Designing an antibody against a Bradyrhizobium DUF6894 protein

The target, a DUF6894 domain-containing protein from Bradyrhizobium: MPRYFFDLLEGDILAVDEEGLELSSLRAVQAGAAKSLADMARDAVHSFPPATGQHNMAIEVRDVCGPLMQVKFSFEVERLRA

The starting antibody Fv, numbered sequentially along each chain: VH: QVQLQESGPGLVKPSETLSLTCTVSGGSISRRSRPWGWIRQPPGKGLEWIGSIYSSGRTDYNPSLKSRVTISVDTSKNQFSLKMNSMTAADTAVYYCARVQLTRISYSGFRYSVFFSYWGQGTLVTVSS VL: QSALTQPPSVSGAPGQRVAISCTGSSANIGGGDYVHWYQQLPRTAPKLLIYGNKHRHSGVPDRFSGSQSGTSASLVITGLQPEDEADYFCQSYDSSLKAVVFGTGTKVTVL

Structure prediction before any mutation:
């Protein structure tokens, strides 16, 4: 099975995945990256900007040939009342 | 290939401030968000991490030194710097600058580990009257 | 009081195997933080050898290997060569100290 690497991106953080996972389809790869982002967002909900602003994080998936896809999560709070 | 070079005075008087600069060549300090670090080694002894700085100016400091350390970056000069106040004889050491890299630990969370992929040659700083 | 403890010295003849332990705690290696290894040849700067417990840095011979188990890690040198005579340091992160920590260092002597 092909091996895929799931690098972490958030602001100034780029943390390289050196282990990788063997997965049998690109759909499984996309689902794995999305699940990782969802878990991170759920665990960090109290750490997001409290008033307004945008918080971006992503997983960049690589294979042996290089970057393949990015799965992105964007969280934004817009106050509609002052 | 990335190369790092420390510069600054080799002798500092007690109670004065150490100021060192690291010049990066063969790569841009602002390319891709990566931290840069300072590590020291007293003669004949082990290594102590001082702190790290991202190109954005964000810093992480060793809590044991944080009260007297400032690390800064100058992206226009491709340099980062260390200032350490209130120097004593215990601060005599070889000071290294280094490139920091981050590696992911787990797929179920947002965890990573840091390591130092390239080091400068080091500069000896002696604290003496 | 070091967070990561290493034997002060180990020795072996050319061609032999030596192992260097790096003993930590639940606040660092035991908590899942990775271990990295550095070689410091006499009068030179440290050089990255192993990162992420087991990955060899570019240009490092395959006779160097790293592993981790429980609260400890190990660097193994097989086929020991005269040029391997150096100090070796492990490095991790300690969540109690909130700091990057280095091991106490091990001098490898080639007999």
């Amino acid at each position: 099975m092909p091996r895929y690497f799931f690098d972490l991106l958030e602001g100034d953080i780029l943390a390289v995945d050196e282990e990788g996972l063997e997965l049998s389809s690109l759909r499984a790869v996309q689902a794995g990256a999305a699940k990782s982002l969802a878990d991170m967002a759920r665990d960090a909900v109290h750490s997001f900007p409290p008033a307004t602003g945008q918080h971006n994080m992503a997983i960049e998936v690589r294979d042996v040939c290089g970057p393949l896809m990015q799965v992105k999560f964007s969280f934004e709070v817009e106050r509609l009342r002052a | 290939q990335v190369q790092l070079q420390e510069s600054g005075p080799g002798l500092v008087k007690p109670s004065e401030t150490l100021s060192l600069t690291c010049t990066v060549s063969g790569g841009s300090i602002s390319r891709r968000s990566r931290p840069w670090g300072w590590i020291r080694q007293p003669p004949g002894k082990g290594l102590e991490w001082i702190g790290s700085i991202y190109s954005s100016g964000r810093t992480d400091y060793n809590p044991s030194l944080k009260s007297r350390v400032t690390i800064s970056v100058d992206t226009s000069k491709n340099q980062f710097s260390l200032k350490m106040n209130s120097m004593t004889a215990a601060d005599t050491a070889v000071y290294y600058c280094a490139r920091v890299q981050l590696t992911r630990i787990s797929y179920s969370g947002f965890r990573y580990s840091v390591f130092f992929s390239y080091w400068g040659q080091g500069t000896l700083v002696t604290v003496s009257s | 009081q070091s967070a990561l403890t290493q034997p002060p010295s180990v020795s072996g003849a050319p061609g032999q195997r030596v192992a260097i332990s790096c003993t930590g705690s639940s606040a660092n290696i035991g908590g899942g933080d990775y271990v990295h290894w550095y070689q410091q040849l006499p009068r030179t700067a440290p050089k990255l050898l192993i990162y992420g417990n087991k990955h060899r840095h570019s240009g490092v011979p395959d006779r160097f290997s790293g592993s981790q188990s429980g609260t400890s890690a190990s660097l193994v040198i097989t086929g020991l060569q005269p040029e391997d005579e150096a100090d070796y340091f492990c490095q991790s992160y300690d969540s109690s100290l909130k700091a990057v920590v280095f091991g106490t260092g091990t001098k490898v002597t080639v007999l």

Every structure and effect on binding here is a model's prediction, presumably a reasonable guess, and none has been measured.

Problem: With the starting design as the reference, what comes of glycine in place of heavy Arg34 and arginine in place of heavy Gln101?

Solution: The variant scores above the reference and replaces it. Arg34 only grazed target Asp12, and neither Gly34 nor either residue at 101 touches the target steadily, so the contacts do not explain the gain.

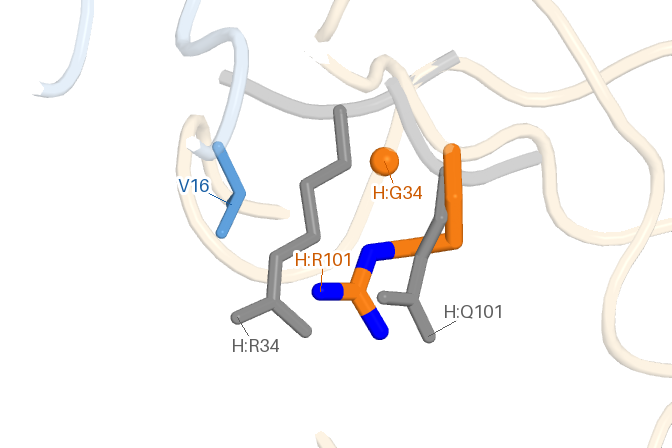
Glycine at heavy 34 and arginine at heavy 101 with target Val16, showing old side chains in gray, new ones in orange and the target in blue. Each close-up shows one of several predicted models, with close polar atoms joined by dashes; the text counts only contacts that most of the models share.

Problem: What about tyrosine in place of heavy Leu102 and isoleucine in place of heavy Arg104?

Solution: This scores far below the reference, with no reliable pose. Both original residues, in heavy CDR3, pair their backbones with target Val16. Arg104 also lies against target Leu8 and Asp17 and hydrogen-bonds to Ser36 and the Phe6 backbone, which isoleucine's side chain cannot do.

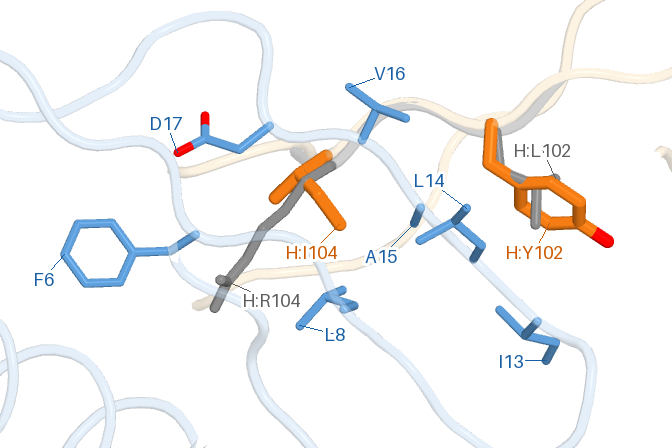
Tyrosine at heavy 102 and isoleucine at heavy 104, overlaid on the earlier pose, with target Phe6, Leu8 and Val16.

Problem: How does lysine in place of heavy Arg104 fare, with glutamine in place of heavy Arg111?

Solution: The pair is expected to hurt badly, and the pose is uncertain. Arg111 only brushed target Leu8. Lysine keeps the charge at 104, so arginine's flat tip, with its several hydrogen-bond donors, may matter more than charge alone.

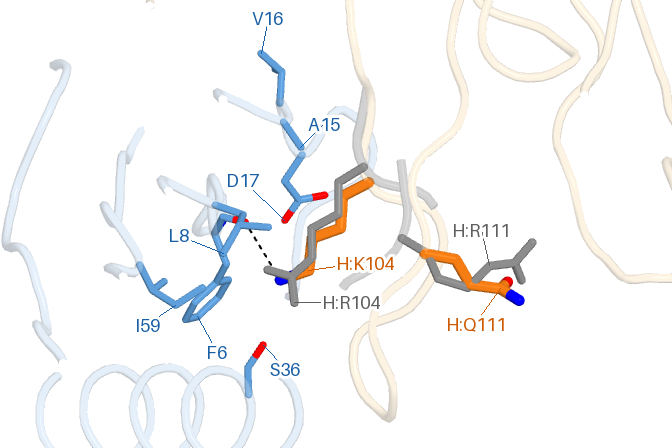
Lysine at heavy 104 and glutamine at heavy 111, with target Phe6, Val16 and Ser36.

Problem: What follows from phenylalanine in place of heavy Tyr107 and alanine in place of heavy Gly109?

Solution: The variant falls far below the reference. The ring still rests on target Phe6, Asp17 and Leu21, but without the hydroxyl, the hydrogen bonds to Asp17 and the Gly20 backbone vanish. Ala109 hardly reaches target Met40. Either change could be responsible.

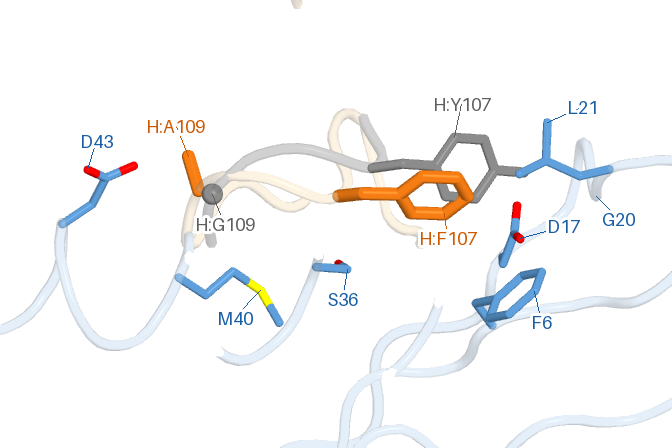
Phenylalanine at heavy 107 and alanine at heavy 109, with target Phe6, Asp17 and Gly20.

Problem: What happens with leucine in place of heavy Thr103 and serine in place of heavy Gly109?

Solution: These changes are expected to help, and the variant becomes the reference. Leu103 trades threonine's hydrogen bond to the target Val16 backbone for nonpolar contact with that residue. Ser109 stays peripheral, while heavy Arg32 now meets target Leu9 and heavy Ser108 meets target Asp39. Better packing may explain the gain, though neither change is isolated.

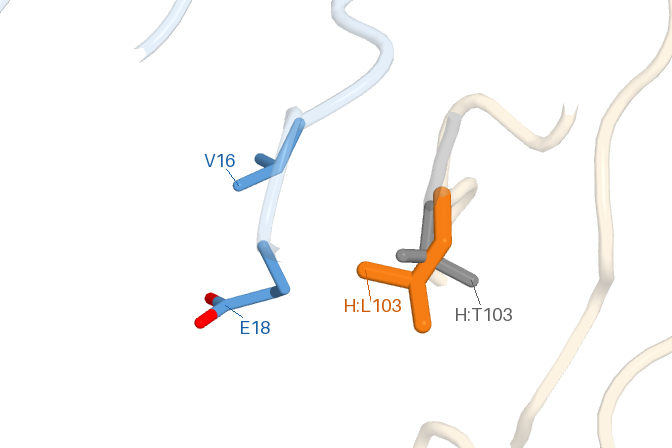
Leucine at heavy 103, with target Val16 and Glu18.

Problem: What of aspartate in place of heavy Tyr107 and proline in place of heavy Ser108?

Solution: It scores far below the reference. The pose shifts, and neither new residue holds a steady contact. Aspartate may be repelled by target Asp17, and proline may distort the loop where serine touched target Asp39.

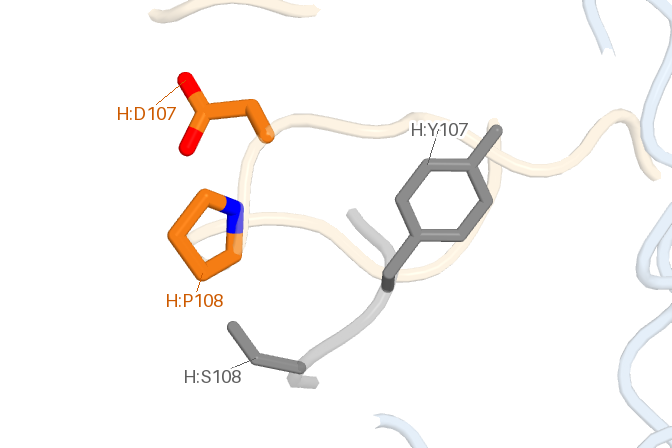
Aspartate at heavy 107 and proline at heavy 108, with the old binder overlaid on the new pose and no target residue near enough to draw.

Problem: How do phenylalanine in place of heavy Leu103 and leucine in place of heavy Arg104 compare?

Solution: They are expected to hurt greatly. Phe103 leans on target Glu18 instead of Val16. Leu104 keeps the backbone pairing and touches target Ala15, Asp17 and Met40, but loses the bonds to Phe6 and Ser36, for which nonpolar contact seems a poor substitute.

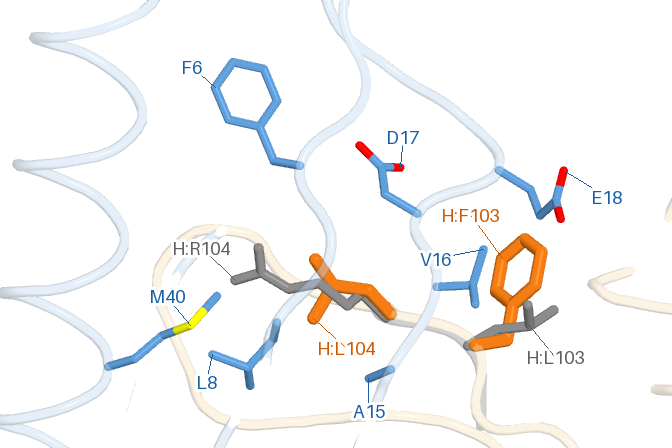
Phenylalanine at heavy 103 and leucine at heavy 104, with target Phe6, Val16 and Glu18.

Problem: What results from tryptophan in place of heavy Tyr107 and leucine in place of heavy Ser109?

Solution: The variant lands far below the reference. Trp107 covers target Phe6 and Leu21 but gives up the hydrogen bonds to Asp17 and Gly20. Leu109 presses on target Asp43, probably an awkward partner for a greasy side chain.

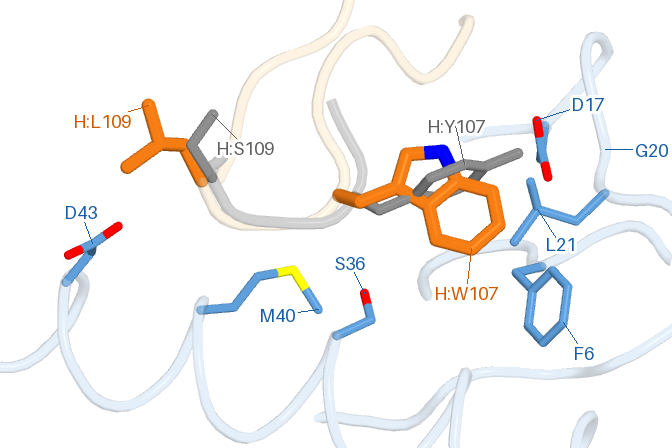
Tryptophan at heavy 107 and leucine at heavy 109, with target Phe6, Leu21 and Asp43.

Problem: What is the effect of valine in place of heavy Tyr54 and glycine in place of heavy Ser108?

Solution: It scores about level with the reference, which stays. Val54, in heavy CDR2, keeps target Asp12 but loses Ile13, and Gly108 only skims target Asp39. Heavy Arg32 gains a hydrogen bond to the target Gly11 backbone, which may offset these losses.

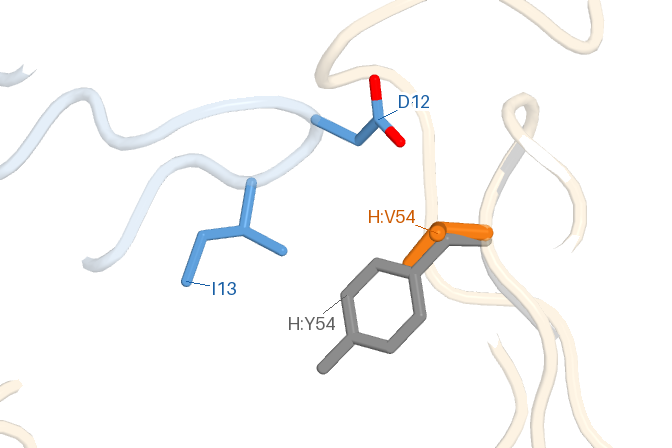
Valine at heavy 54, with target Asp12 and Ile13.

Problem: What about glutamine in place of heavy Arg58 and histidine in place of heavy Arg104?

Solution: A large drop is predicted. Position 58 is marginal before and after. His104 retains the backbone pairing with target Val16 but not the bonds to Phe6 and Ser36, perhaps because it is too short.

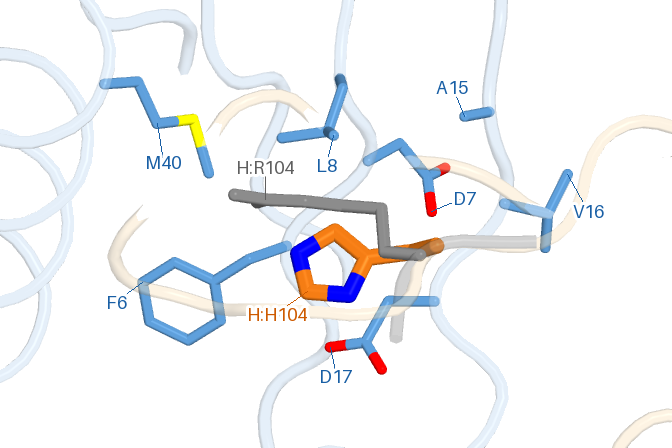
Histidine at heavy 104, with target Phe6, Leu8 and Val16.

Problem: How does isoleucine in place of heavy Tyr107 do, with aspartate in place of light His55?

Solution: This scores far below the reference and yields no dependable pose. Isoleucine cannot supply tyrosine's side-chain hydrogen bonds. His55, in light CDR2, lay against target Glu18, where aspartate would plausibly be repelled.

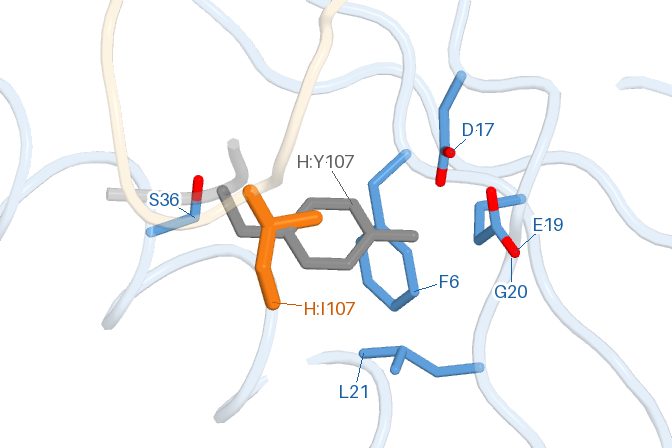
Isoleucine at heavy 107, overlaid on the earlier pose, with target Phe6, Asp17 and Leu21.

Problem: What comes of serine in place of heavy Arg58 and phenylalanine in place of heavy Tyr112?

Solution: The pair is expected to hurt. Ser58 gains a hydrogen bond to target Asp12, but Phe112 loses target Leu8 while keeping Ile13 and Ala15, and heavy Leu103 slips off target Val16. The lost packing may outweigh the new bond.

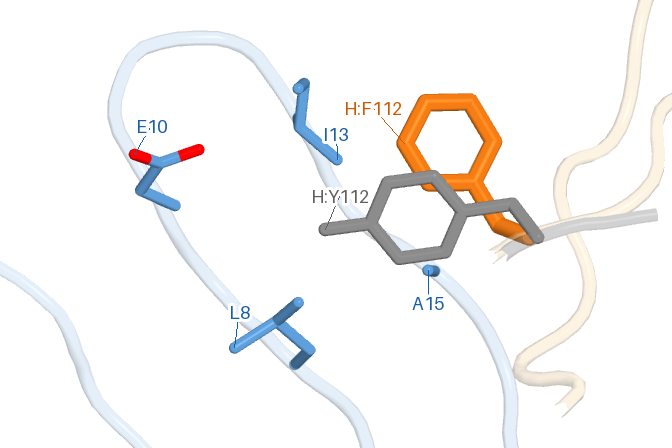
Phenylalanine at heavy 112, with target Leu8, Ile13 and Ala15.

Problem: What follows from isoleucine in place of heavy Leu102 and methionine in place of heavy Tyr107?

Solution: The variant roughly ties with the reference and is not kept. Ile102 reproduces leucine's contacts with target Ile13, Ala15 and Val16. Met107 touches target Phe6 and keeps the backbone bond to Ser36, but loses tyrosine's bonds to Asp17 and Gly20, so these are not indispensable. A new salt bridge from heavy Arg58 to target Asp12 may compensate.

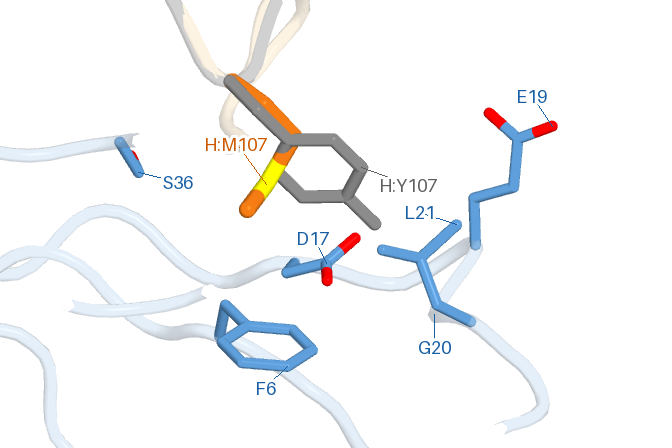
Methionine at heavy 107, with target Phe6, Asp17 and Ser36.

Problem: What happens with threonine in place of heavy Ser56 and valine in place of heavy Phe110?

Solution: Little difference is expected, and the reference stands. Thr56 still hydrogen-bonds to target Asp12. Phe110 spanned target Leu8, Glu10, Met40, Ala44, Phe48 and Met57, whereas valine reaches only Met40, suggesting that filling this patch is optional.

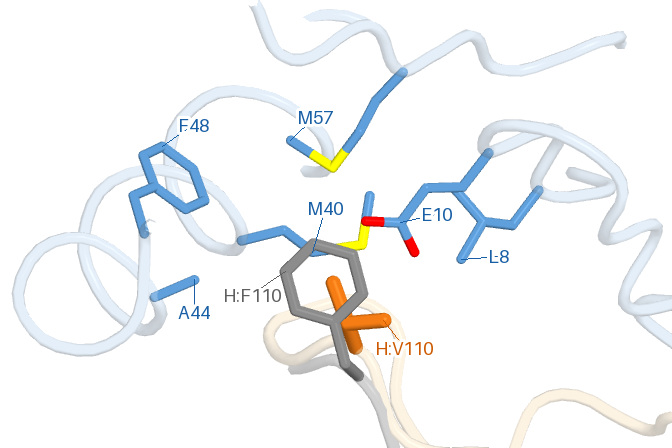
Valine at heavy 110, with target Leu8, Met40 and Phe48.

Problem: What of asparagine in place of heavy Ser55 and glycine in place of heavy Ser108?

Solution: It scores far below the reference, without a trustworthy pose. Gly108 was tolerated alongside Val54, so suspicion falls on Asn55, although Ser55's faint contact with target Asp12 does not explain the drop.

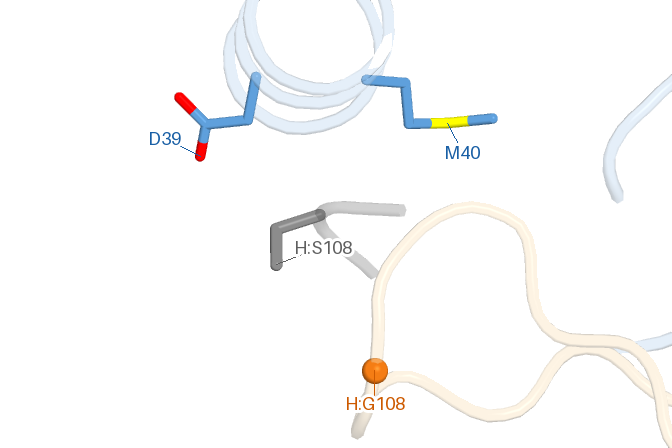
Glycine at heavy 108, overlaid on the earlier pose, with target Asp39 and Met40.

Problem: How do glycine in place of heavy Leu103 and histidine in place of heavy Tyr107 fare?

Solution: They are expected to hurt severely, and the pose is unresolved. Glycine removes the side chain that covered target Val16 and may loosen the loop. Histidine may fit poorly where tyrosine met target Asp17 and Leu21.

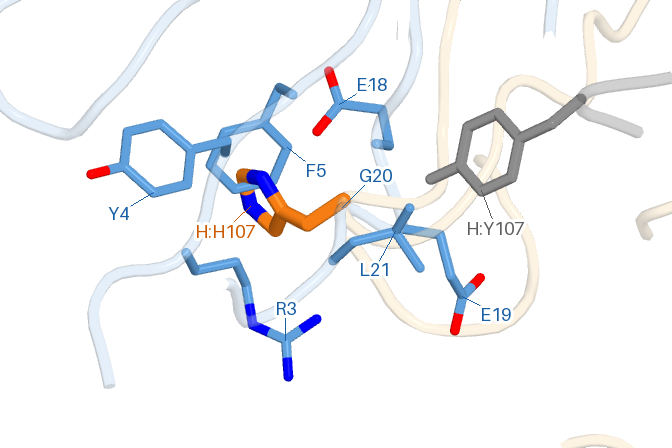
Histidine at heavy 107, overlaid on the earlier pose, with target Glu19, Gly20 and Leu21.

Problem: What results from asparagine in place of heavy Ser56 and histidine in place of heavy Phe110?

Solution: The variant scores above the reference and takes over. Asn56 loses serine's side-chain bond to target Asp12 but keeps the backbone bond and nestles against it. His110 gives up most of phenylalanine's contacts, keeps target Met40 and hydrogen-bonds to Glu10. Heavy Ser55 and Arg32 gain bonds to target Asp12 and the Gly11 backbone, respectively. This polar network may explain the gain, which belongs to the pair.

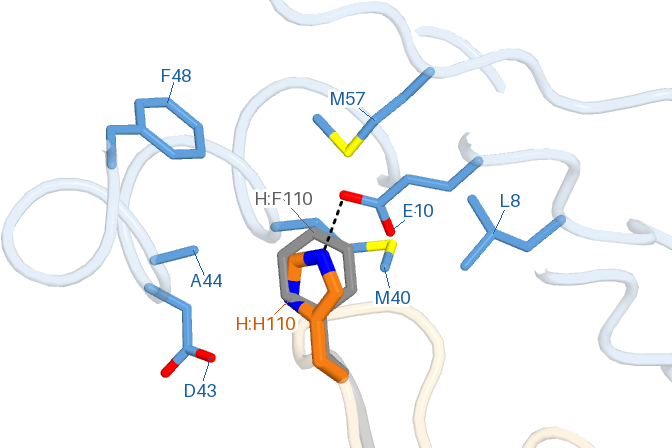
Histidine at heavy 110, with target Glu10, Met40 and Phe48.

Problem: What about isoleucine in place of heavy Leu103 and alanine in place of heavy Arg104?

Solution: This falls far below the reference, and no pose is credible. Isoleucine branches differently from the leucine on target Val16, but the likelier cause is that alanine cannot replace arginine's packing and hydrogen bonds.

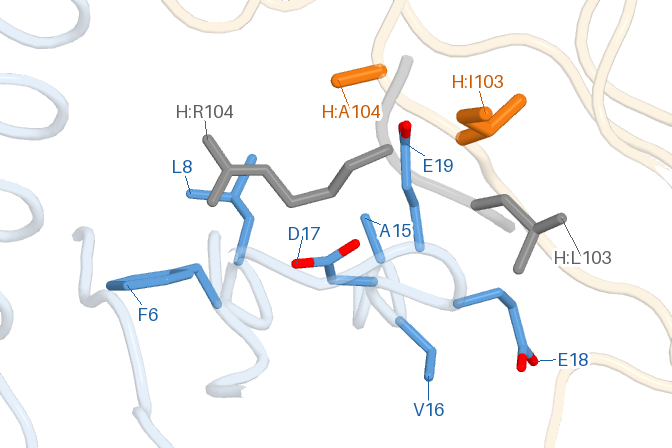
Isoleucine at heavy 103 and alanine at heavy 104, with target Phe6, Leu8 and Val16.

The best design carries heavy Gly34, Asn56, Arg101, Leu103, Ser109 and His110. It scores far above the start, with a confidently predicted interface.

Its sequence is: VH: QVQLQESGPGLVKPSETLSLTCTVSGGSISRRSGPWGWIRQPPGKGLEWIGSIYSNGRTDYNPSLKSRVTISVDTSKNQFSLKMNSMTAADTAVYYCARVRLLRISYSSHRYSVFFSYWGQGTLVTVSS VL: QSALTQPPSVSGAPGQRVAISCTGSSANIGGGDYVHWYQQLPRTAPKLLIYGNKHRHSGVPDRFSGSQSGTSASLVITGLQPEDEADYFCQSYDSSLKAVVFGTGTKVTVL

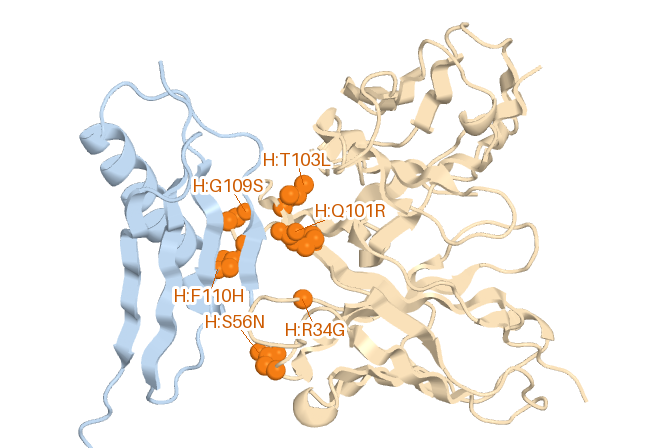
The final complex, with the target pale blue, the binder pale orange and changed side chains as orange spheres.

The predictions favor a heavy CDR3 whose backbone pairs with target Val16 through positions 102 and 104, with leucine or isoleucine at 102 and leucine at 103. Above all they favor heavy Arg104, reaching target Phe6 and Ser36: every variant without it scores far lower, though each has a second change. Tyrosine is the safest choice at heavy 107, beside target Asp17 and Leu21, and only the variant with methionine matches it. Heavy Tyr112 suits target Leu8, Ile13 and Ala15.

Around target Glu10 and Asp12, the predictions favor polar partners, namely heavy His110, Ser55 and Asn56, while large hydrophobic side chains at heavy 54 and 110 appear optional. On the evidence of paired changes, they argue against aspartate facing target Asp17 or Glu18, proline at heavy 108, bulk at heavy 109 and asparagine at heavy 55.